Scientist: The site on this bacterial adenine-specific DNA methylase offers an exposed strand edge, with aromatic and aliphatic side chains beside charged ones. How does a minibinder cover the greasy parts while satisfying the polar groups?

The target is MKFTYMKTPLNRYTFKSKKLRIWVENHVEGKVLNLFAGKTKLNCDEVRNDLDPLMPAEYHRDALEFCKSWSGPKFDTVLVDPPYSFRKSMEMYNGKKQSPFNATKDAIVGILNPNGIVMTFGYSSNVMGAVRGFRQEHLLVLSHSGAIHDTLCIIERHYIDKGVLKSKWATTLMEGVKCHPK

The starting binder is MKLKSKDGQIDLEFDEDEPGSATIDVEINGGDAKALIRLLKAILSNDDVSPSIKAFARKVLASLS

Backbone model:
Amino acid sequence: MKFTYMKTPLNRYTFKSKKLRIWVENHVEGKVLNLFAGKTKLNCDEVRNDLDPLMPAEYHRDALEFCKSWSGPKFDTVLVDPPYSFRKSMEMYNGKKQSPFNATKDAIVGILNPNGIVMTFGYSSNVMGAVRGFRQEHLLVLSHSGAIHDTLCIIERHYIDKGVLKSKWATTLMEGVKCHPK
Amino acid sequence: MKLKSKDGQIDLEFDEDEPGSATIDVEINGGDAKALIRLLKAILSNDDVSPSIKAFARKVLASLS
């Protein structure tokens, strides 16, 4: 697993930071869906959705409705960078036991290609999670000038055999590799 | 462990196949030390990070404190 710390200026449009934008562009794979696209286009094969009709995006749908209605080719990367106010509202509605965007996260699995990745921005509770068959590959800590809290960007990969590799990697390194037959 | 520091960005990579003998002798400047501490705390707060990585992160954090 990889870990990165980066210091960026606080900006309501995440990818206006050139340093962060380049980092993300270097970590996306294949066809990219940007569910909460905002103002800044990425230099990649990007389909953009943003509910705000003033944002430069091909689609202006609710994120859940976008994922449920998508009939085109599946994505290799999905970016999940919701606006703070939307994320805050969903967290309060769903209570304290569940991460926000649960329905949207479930729908993302249906539009993701095999071994595809999801990049989530916010707190750790916003991740796809092992329950959906994802394993974290990279944690990015974004420290913002003038902000109290860091932002996390977490890259997760979808695996068929969720959770098994993580536990086995900690204790049985390579000699019994992945349940080697005796 | 591989550690890289450049222009206020810190990159860490844990080789899960490598024994827990990760070298703590990485020389860092004072500004990078603060950034590394913040990164290590974020690692320790992440429920999906393996216990072996967390154990190493605690050792490095203790050496910086």

Colleague: Its second strand pairs with the target's backbone at Met1, Phe3 and Tyr5, while its first helix lies across the neighboring side chains. All structures and binding outcomes here come from computation, not measurement.

Scientist: The first candidate is Phe14Glu. The binder's Phe14 makes a backbone hydrogen bond with the target's Met1 and rests against Phe3. What happens?

Colleague: It is predicted to bind worse, and the model cannot place it reliably. A carboxylate is probably a poor neighbor for that aromatic ring. The starting design remains the running best.

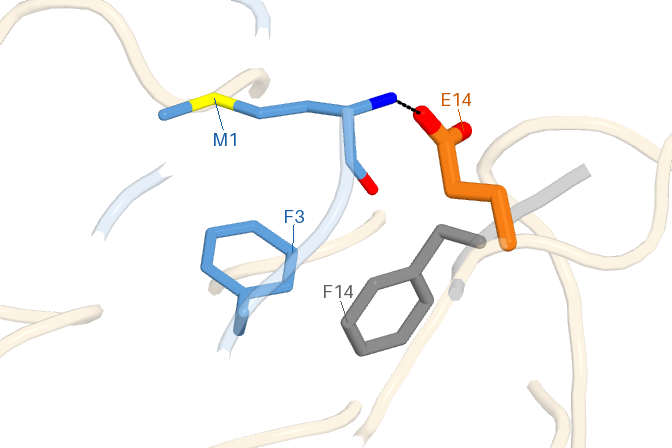
Phe14Glu near the target's Met1 and Phe3, with the old side chain gray, the new one orange and target residues blue. Only one of the repeated predictions is pictured each time, with dashes for its possible hydrogen bonds; the discussion ignores those that don't recur across predictions.

Scientist: What about Arg38Lys? This helix arginine contacts the target's Tyr5, hydrogen-bonds to Ser143 and forms a salt bridge with Asp150.

Colleague: Predicted binding is essentially unchanged, so arginine stays. Lysine makes the same contacts, suggesting that either long, positive side chain serves.

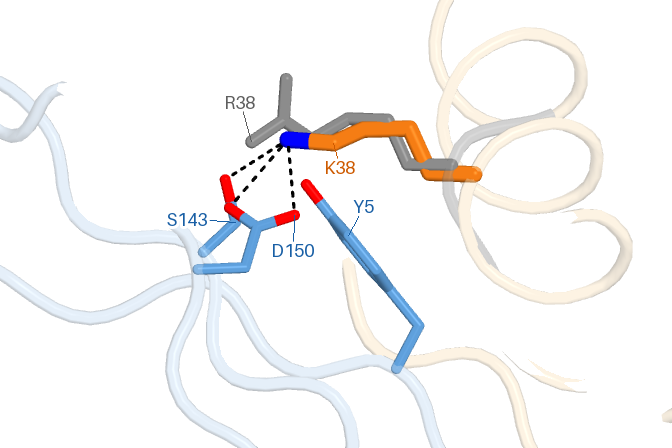
Arg38Lys with the target's Tyr5, Ser143 and Asp150.

Scientist: And Leu12Thr? The strand's Leu12 meets the target's Phe3 through both backbone hydrogen bonding and packing.

Colleague: That is predicted to impair binding, and leucine stays. No dependable binding mode emerges. Threonine suits strands, but may be too short and polar to cover the ring.

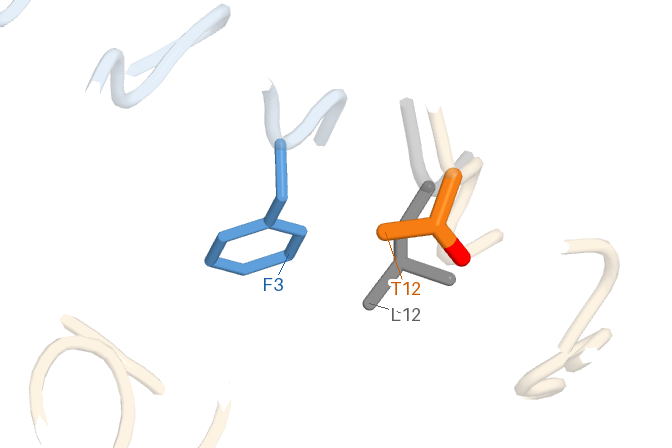
Leu12Thr beside the target's Phe3.

Scientist: In the first helix, Ala42 only grazes the target's Leu139 and Val141. How does Ala42His fare?

Colleague: It is predicted to bind far better and becomes the running best. Histidine reaches the target's Val141, Leu152 and Asp150, hydrogen-bonding to the aspartate, which the binder's Arg38 now also lies against. The ring seems to fill unused space while supplying a polar partner.

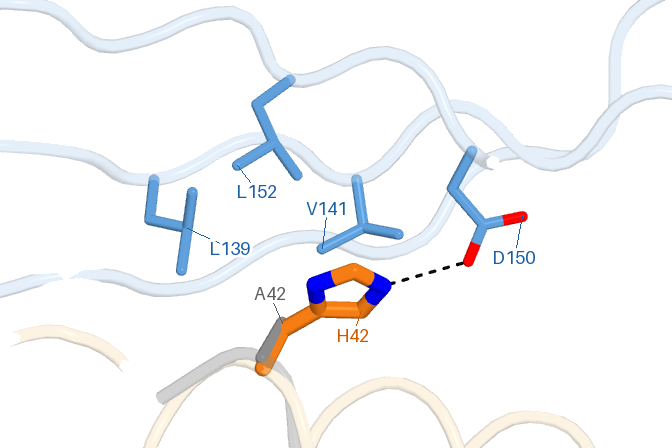
Ala42His among the target's Leu139, Val141, Asp150 and Leu152.

Scientist: Next is Gln9His, at a strand residue touching the target's Thr4 and Lys19.

Colleague: Binding is predicted to improve, so this carries forward. His9 keeps the Lys19 contact but not Thr4. The binder's Ile10 gains packing with Tyr5, while its Asp7 loses a backbone hydrogen bond to Lys19. The strand may sit more favorably, though this mixed exchange leaves the cause uncertain.

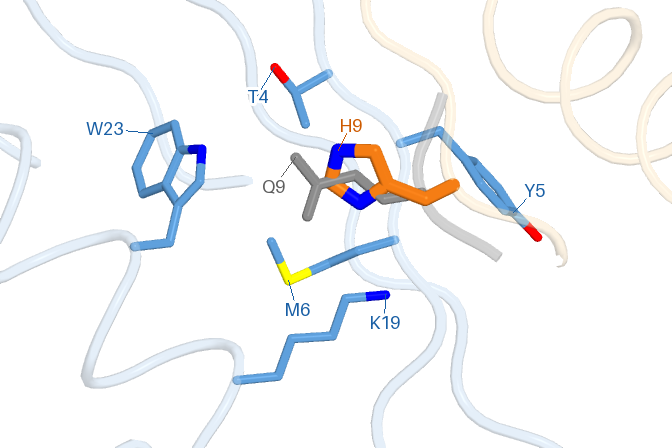
Gln9His with the target's Thr4, Tyr5, Met6, Lys19 and Trp23.

Scientist: What does Glu16Leu do? The loop residue Glu16 just brushes the target's Met1.

Colleague: The candidate is predicted to bind worse and is dropped. Leucine makes equally little contact, so the interface offers no clear explanation.

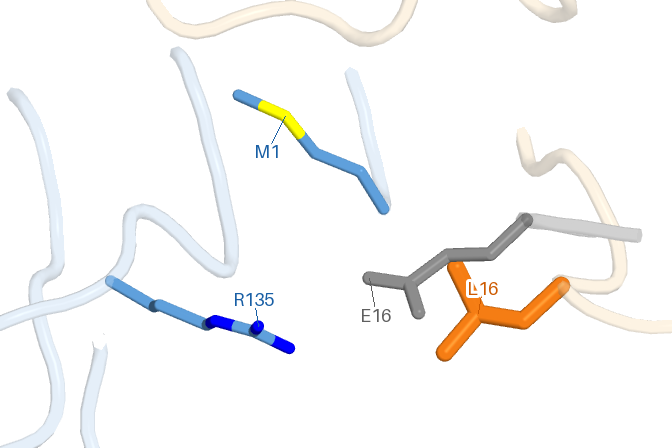
Glu16Leu near the target's Met1 and Arg135.

Scientist: Then Ala35Gln, where the helix meets the target's Tyr5?

Colleague: It is predicted to impair binding, so alanine remains. Glutamine still touches Tyr5 but adds no partner. Perhaps a small side chain fits more comfortably there.

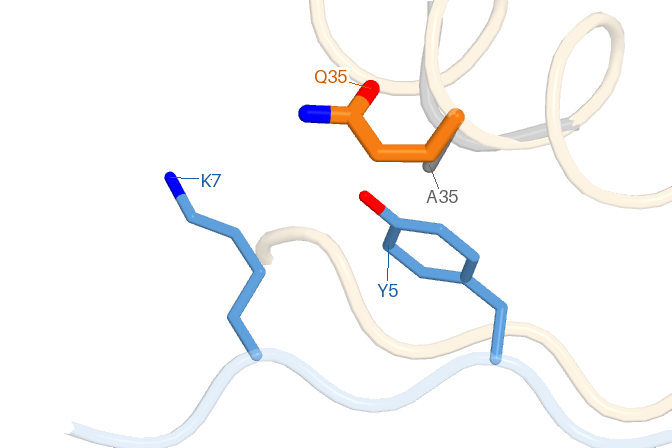
Ala35Gln beside the target's Tyr5 and Lys7.

Scientist: Leu39, on the same helix, nestles among the target's Phe3, Thr4, Tyr5 and Val141. What about Leu39Phe?

Colleague: That is predicted to bind far worse and is set aside. The model finds no trustworthy arrangement of the pair. A rigid, larger ring probably overcrowds a space that leucine already fills.

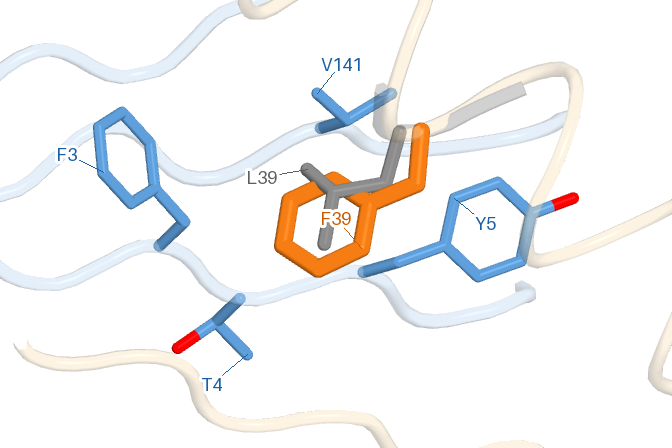
Leu39Phe, overlaid on the earlier design's pose, with the target's Phe3, Thr4, Tyr5 and Val141.

Scientist: Phe14Leu returns to the strand position that bonds to the target's Met1 backbone and contacts Phe3. What is the result?

Colleague: It is predicted to improve binding, giving a new running best. Leucine preserves both interactions, and the binder's Leu12 regains packing with Phe3, which had lapsed. Taken with the glutamate result, this suggests the position needs hydrophobicity, with a smaller side chain letting its neighbor settle in.

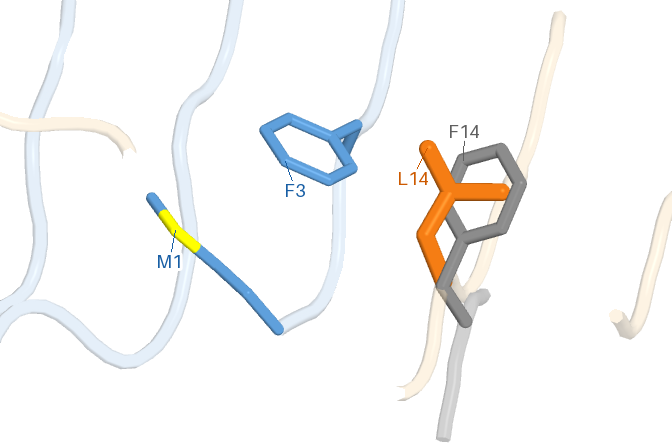
Phe14Leu with the target's Met1 and Phe3.

Scientist: The strand's Asp11 hydrogen-bonds to the target's Thr4. How does Asp11His compare?

Colleague: This candidate is predicted to bind worse, and aspartate stays. Histidine keeps that bond and touches Lys2, but the binder's His9 loses contact with Lys19. Giving up negative charge near the target's lysines may also cost something.

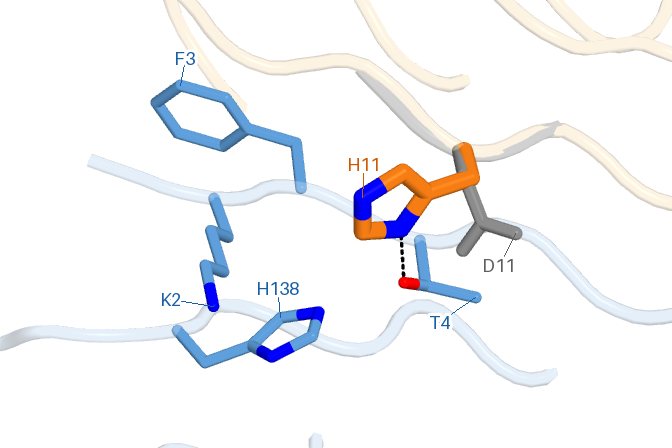
Asp11His near the target's Lys2, Phe3, Thr4 and His138.

Scientist: What about His42Gln? That histidine lies against the target's Val141, Leu152 and Asp150, and hydrogen-bonds to the aspartate.

Colleague: The substitution is predicted to impair binding, so His42 remains. Glutamine retains the hydrogen bond and Val141 contact but loses the packing with Asp150 and Leu152. The ring's broad surface apparently matters beyond its hydrogen bond.

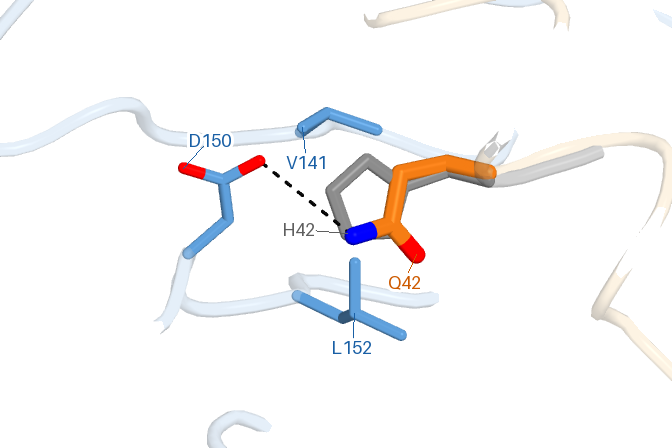
His42Gln with the target's Val141, Asp150 and Leu152.

Scientist: And Asp11Ser, again at the partner of the target's Thr4?

Colleague: It is predicted to bind far worse and is discarded. Serine loses the hydrogen bond and only skims Phe3. Both replacements remove the charge, but histidine keeps the bond, which may explain its milder penalty.

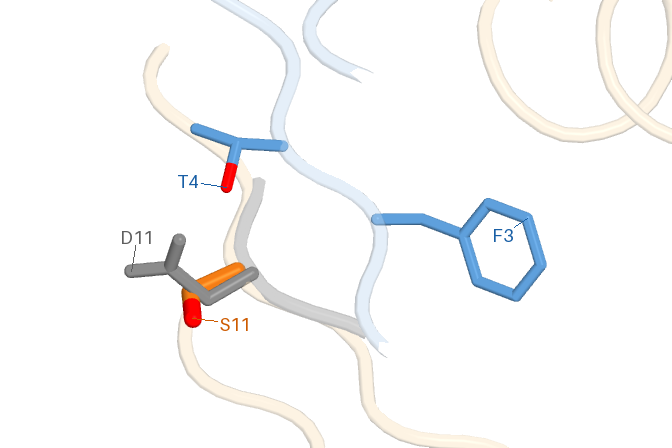
Asp11Ser beside the target's Phe3 and Thr4.

Scientist: Ile43, in the first helix, leans on the target's Phe3. What does Ile43Asp do?

Colleague: Predicted binding is far worse, so isoleucine stays. The binder's placement becomes uncertain. Aspartate likely puts a charge into the hydrophobic cluster around Phe3, and it is also a poor helix former.

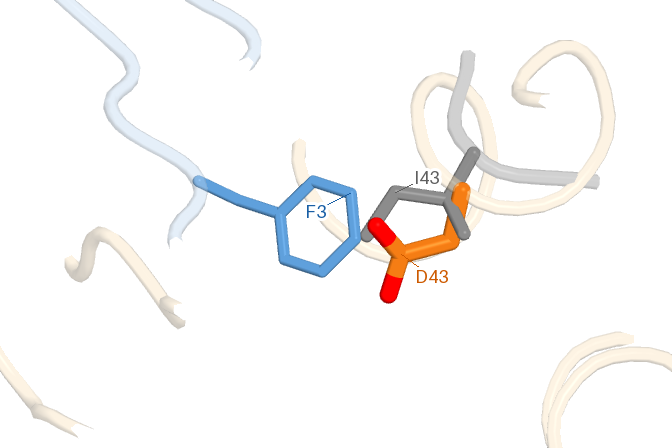
Ile43Asp, overlaid on the earlier design's pose, beside the target's Phe3.

Scientist: Now Asp48Gly. This loop aspartate touches the target's Gln136 and hydrogen-bonds to it.

Colleague: The candidate is predicted to bind better and becomes the running best. Glycine gives up the bond, making only faint contact with Gln136 and Trp169. The contacts alone don't explain the gain, though a more flexible loop might settle better.

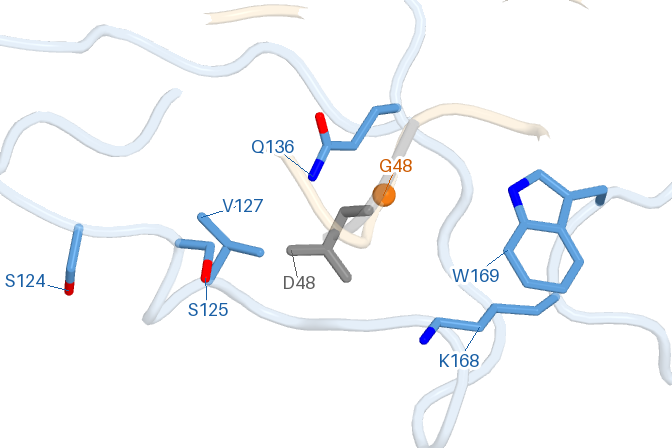
Asp48Gly near the target's Ser124, Ser125, Val127, Gln136, Lys168 and Trp169.

Scientist: How about Glu13Asp, where the strand's glutamate lies along the target's Lys2?

Colleague: It is predicted to impair binding, and glutamate is retained. Aspartate keeps the charge and the contact, so the loss may reflect its shorter reach or weaker preference for strands.

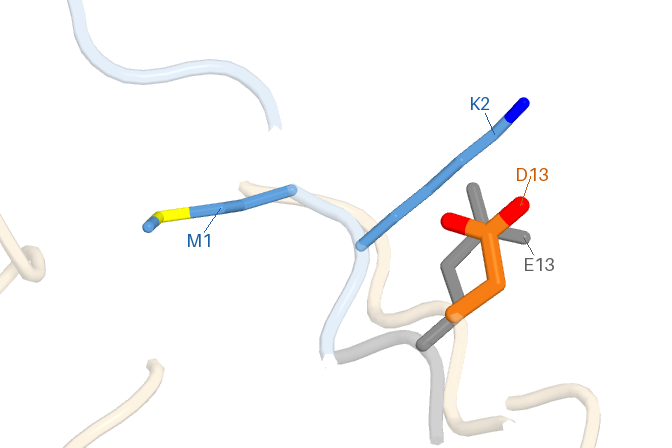
Glu13Asp with the target's Met1 and Lys2.

Scientist: And Ser21Gly, at a loop residue with no persistent target contact?

Colleague: Binding is predicted to stay about the same, so serine remains. The binder shifts position, but glycine finds no lasting contact either.

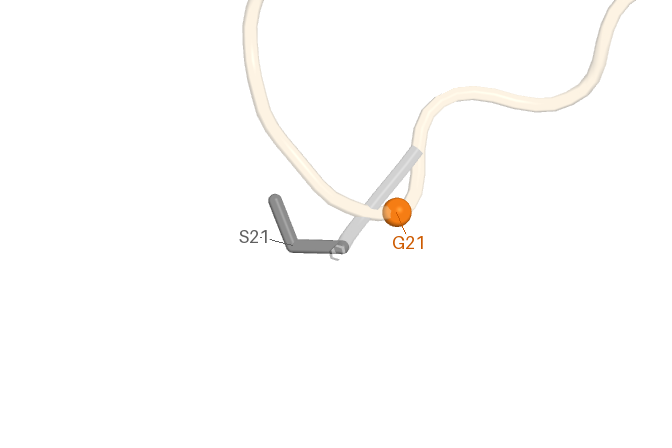
Ser21Gly, with no target residue close enough to be drawn.

Scientist: Which design is best overall?

Colleague: The one combining Ala42His, Gln9His, Phe14Leu and Asp48Gly. It is predicted to bind far better than the start, with a confidently modelled interface. In it, the binder's His9 contacts the target's Met6 and hydrogen-bonds to Lys19, while its Ser50 and Pro51 rest against Trp169.

Its sequence is MKLKSKDGHIDLELDEDEPGSATIDVEINGGDAKALIRLLKHILSNDGVSPSIKAFARKVLASLS

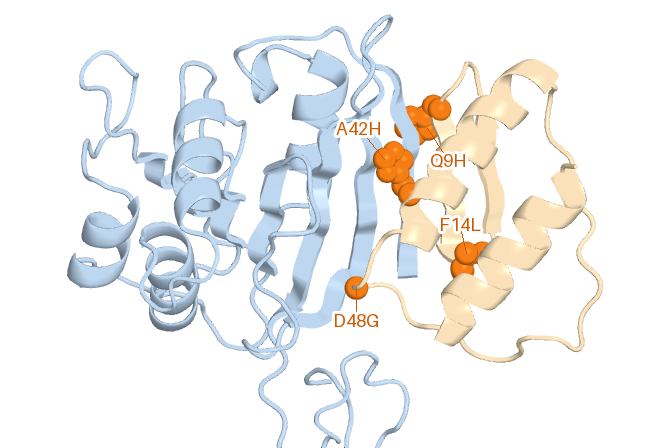
The final complex, with the target pale blue, the binder pale orange and side chains that differ from the start as orange spheres.

Scientist: So what does this target want from a binder?

Colleague: The predictions favor a strand whose positions 10, 12 and 14 pair with the target's backbone, and a hydrophobic cluster around its Phe3, built from the binder's Leu12, Leu14, Leu39, Ile43, Val49 and Ile53. Near the target's Asp150, they favor histidine at binder position 42 and arginine or lysine at 38. Elsewhere on the binder, they prefer histidine at 9, aspartate at 11, glutamate at 13 and 16, alanine at 35 and glycine at 48. They argue against polar or charged side chains facing the target's Phe3, extra bulk at binder positions 35 and 39, and losing the hydrogen bond to the target's Thr4.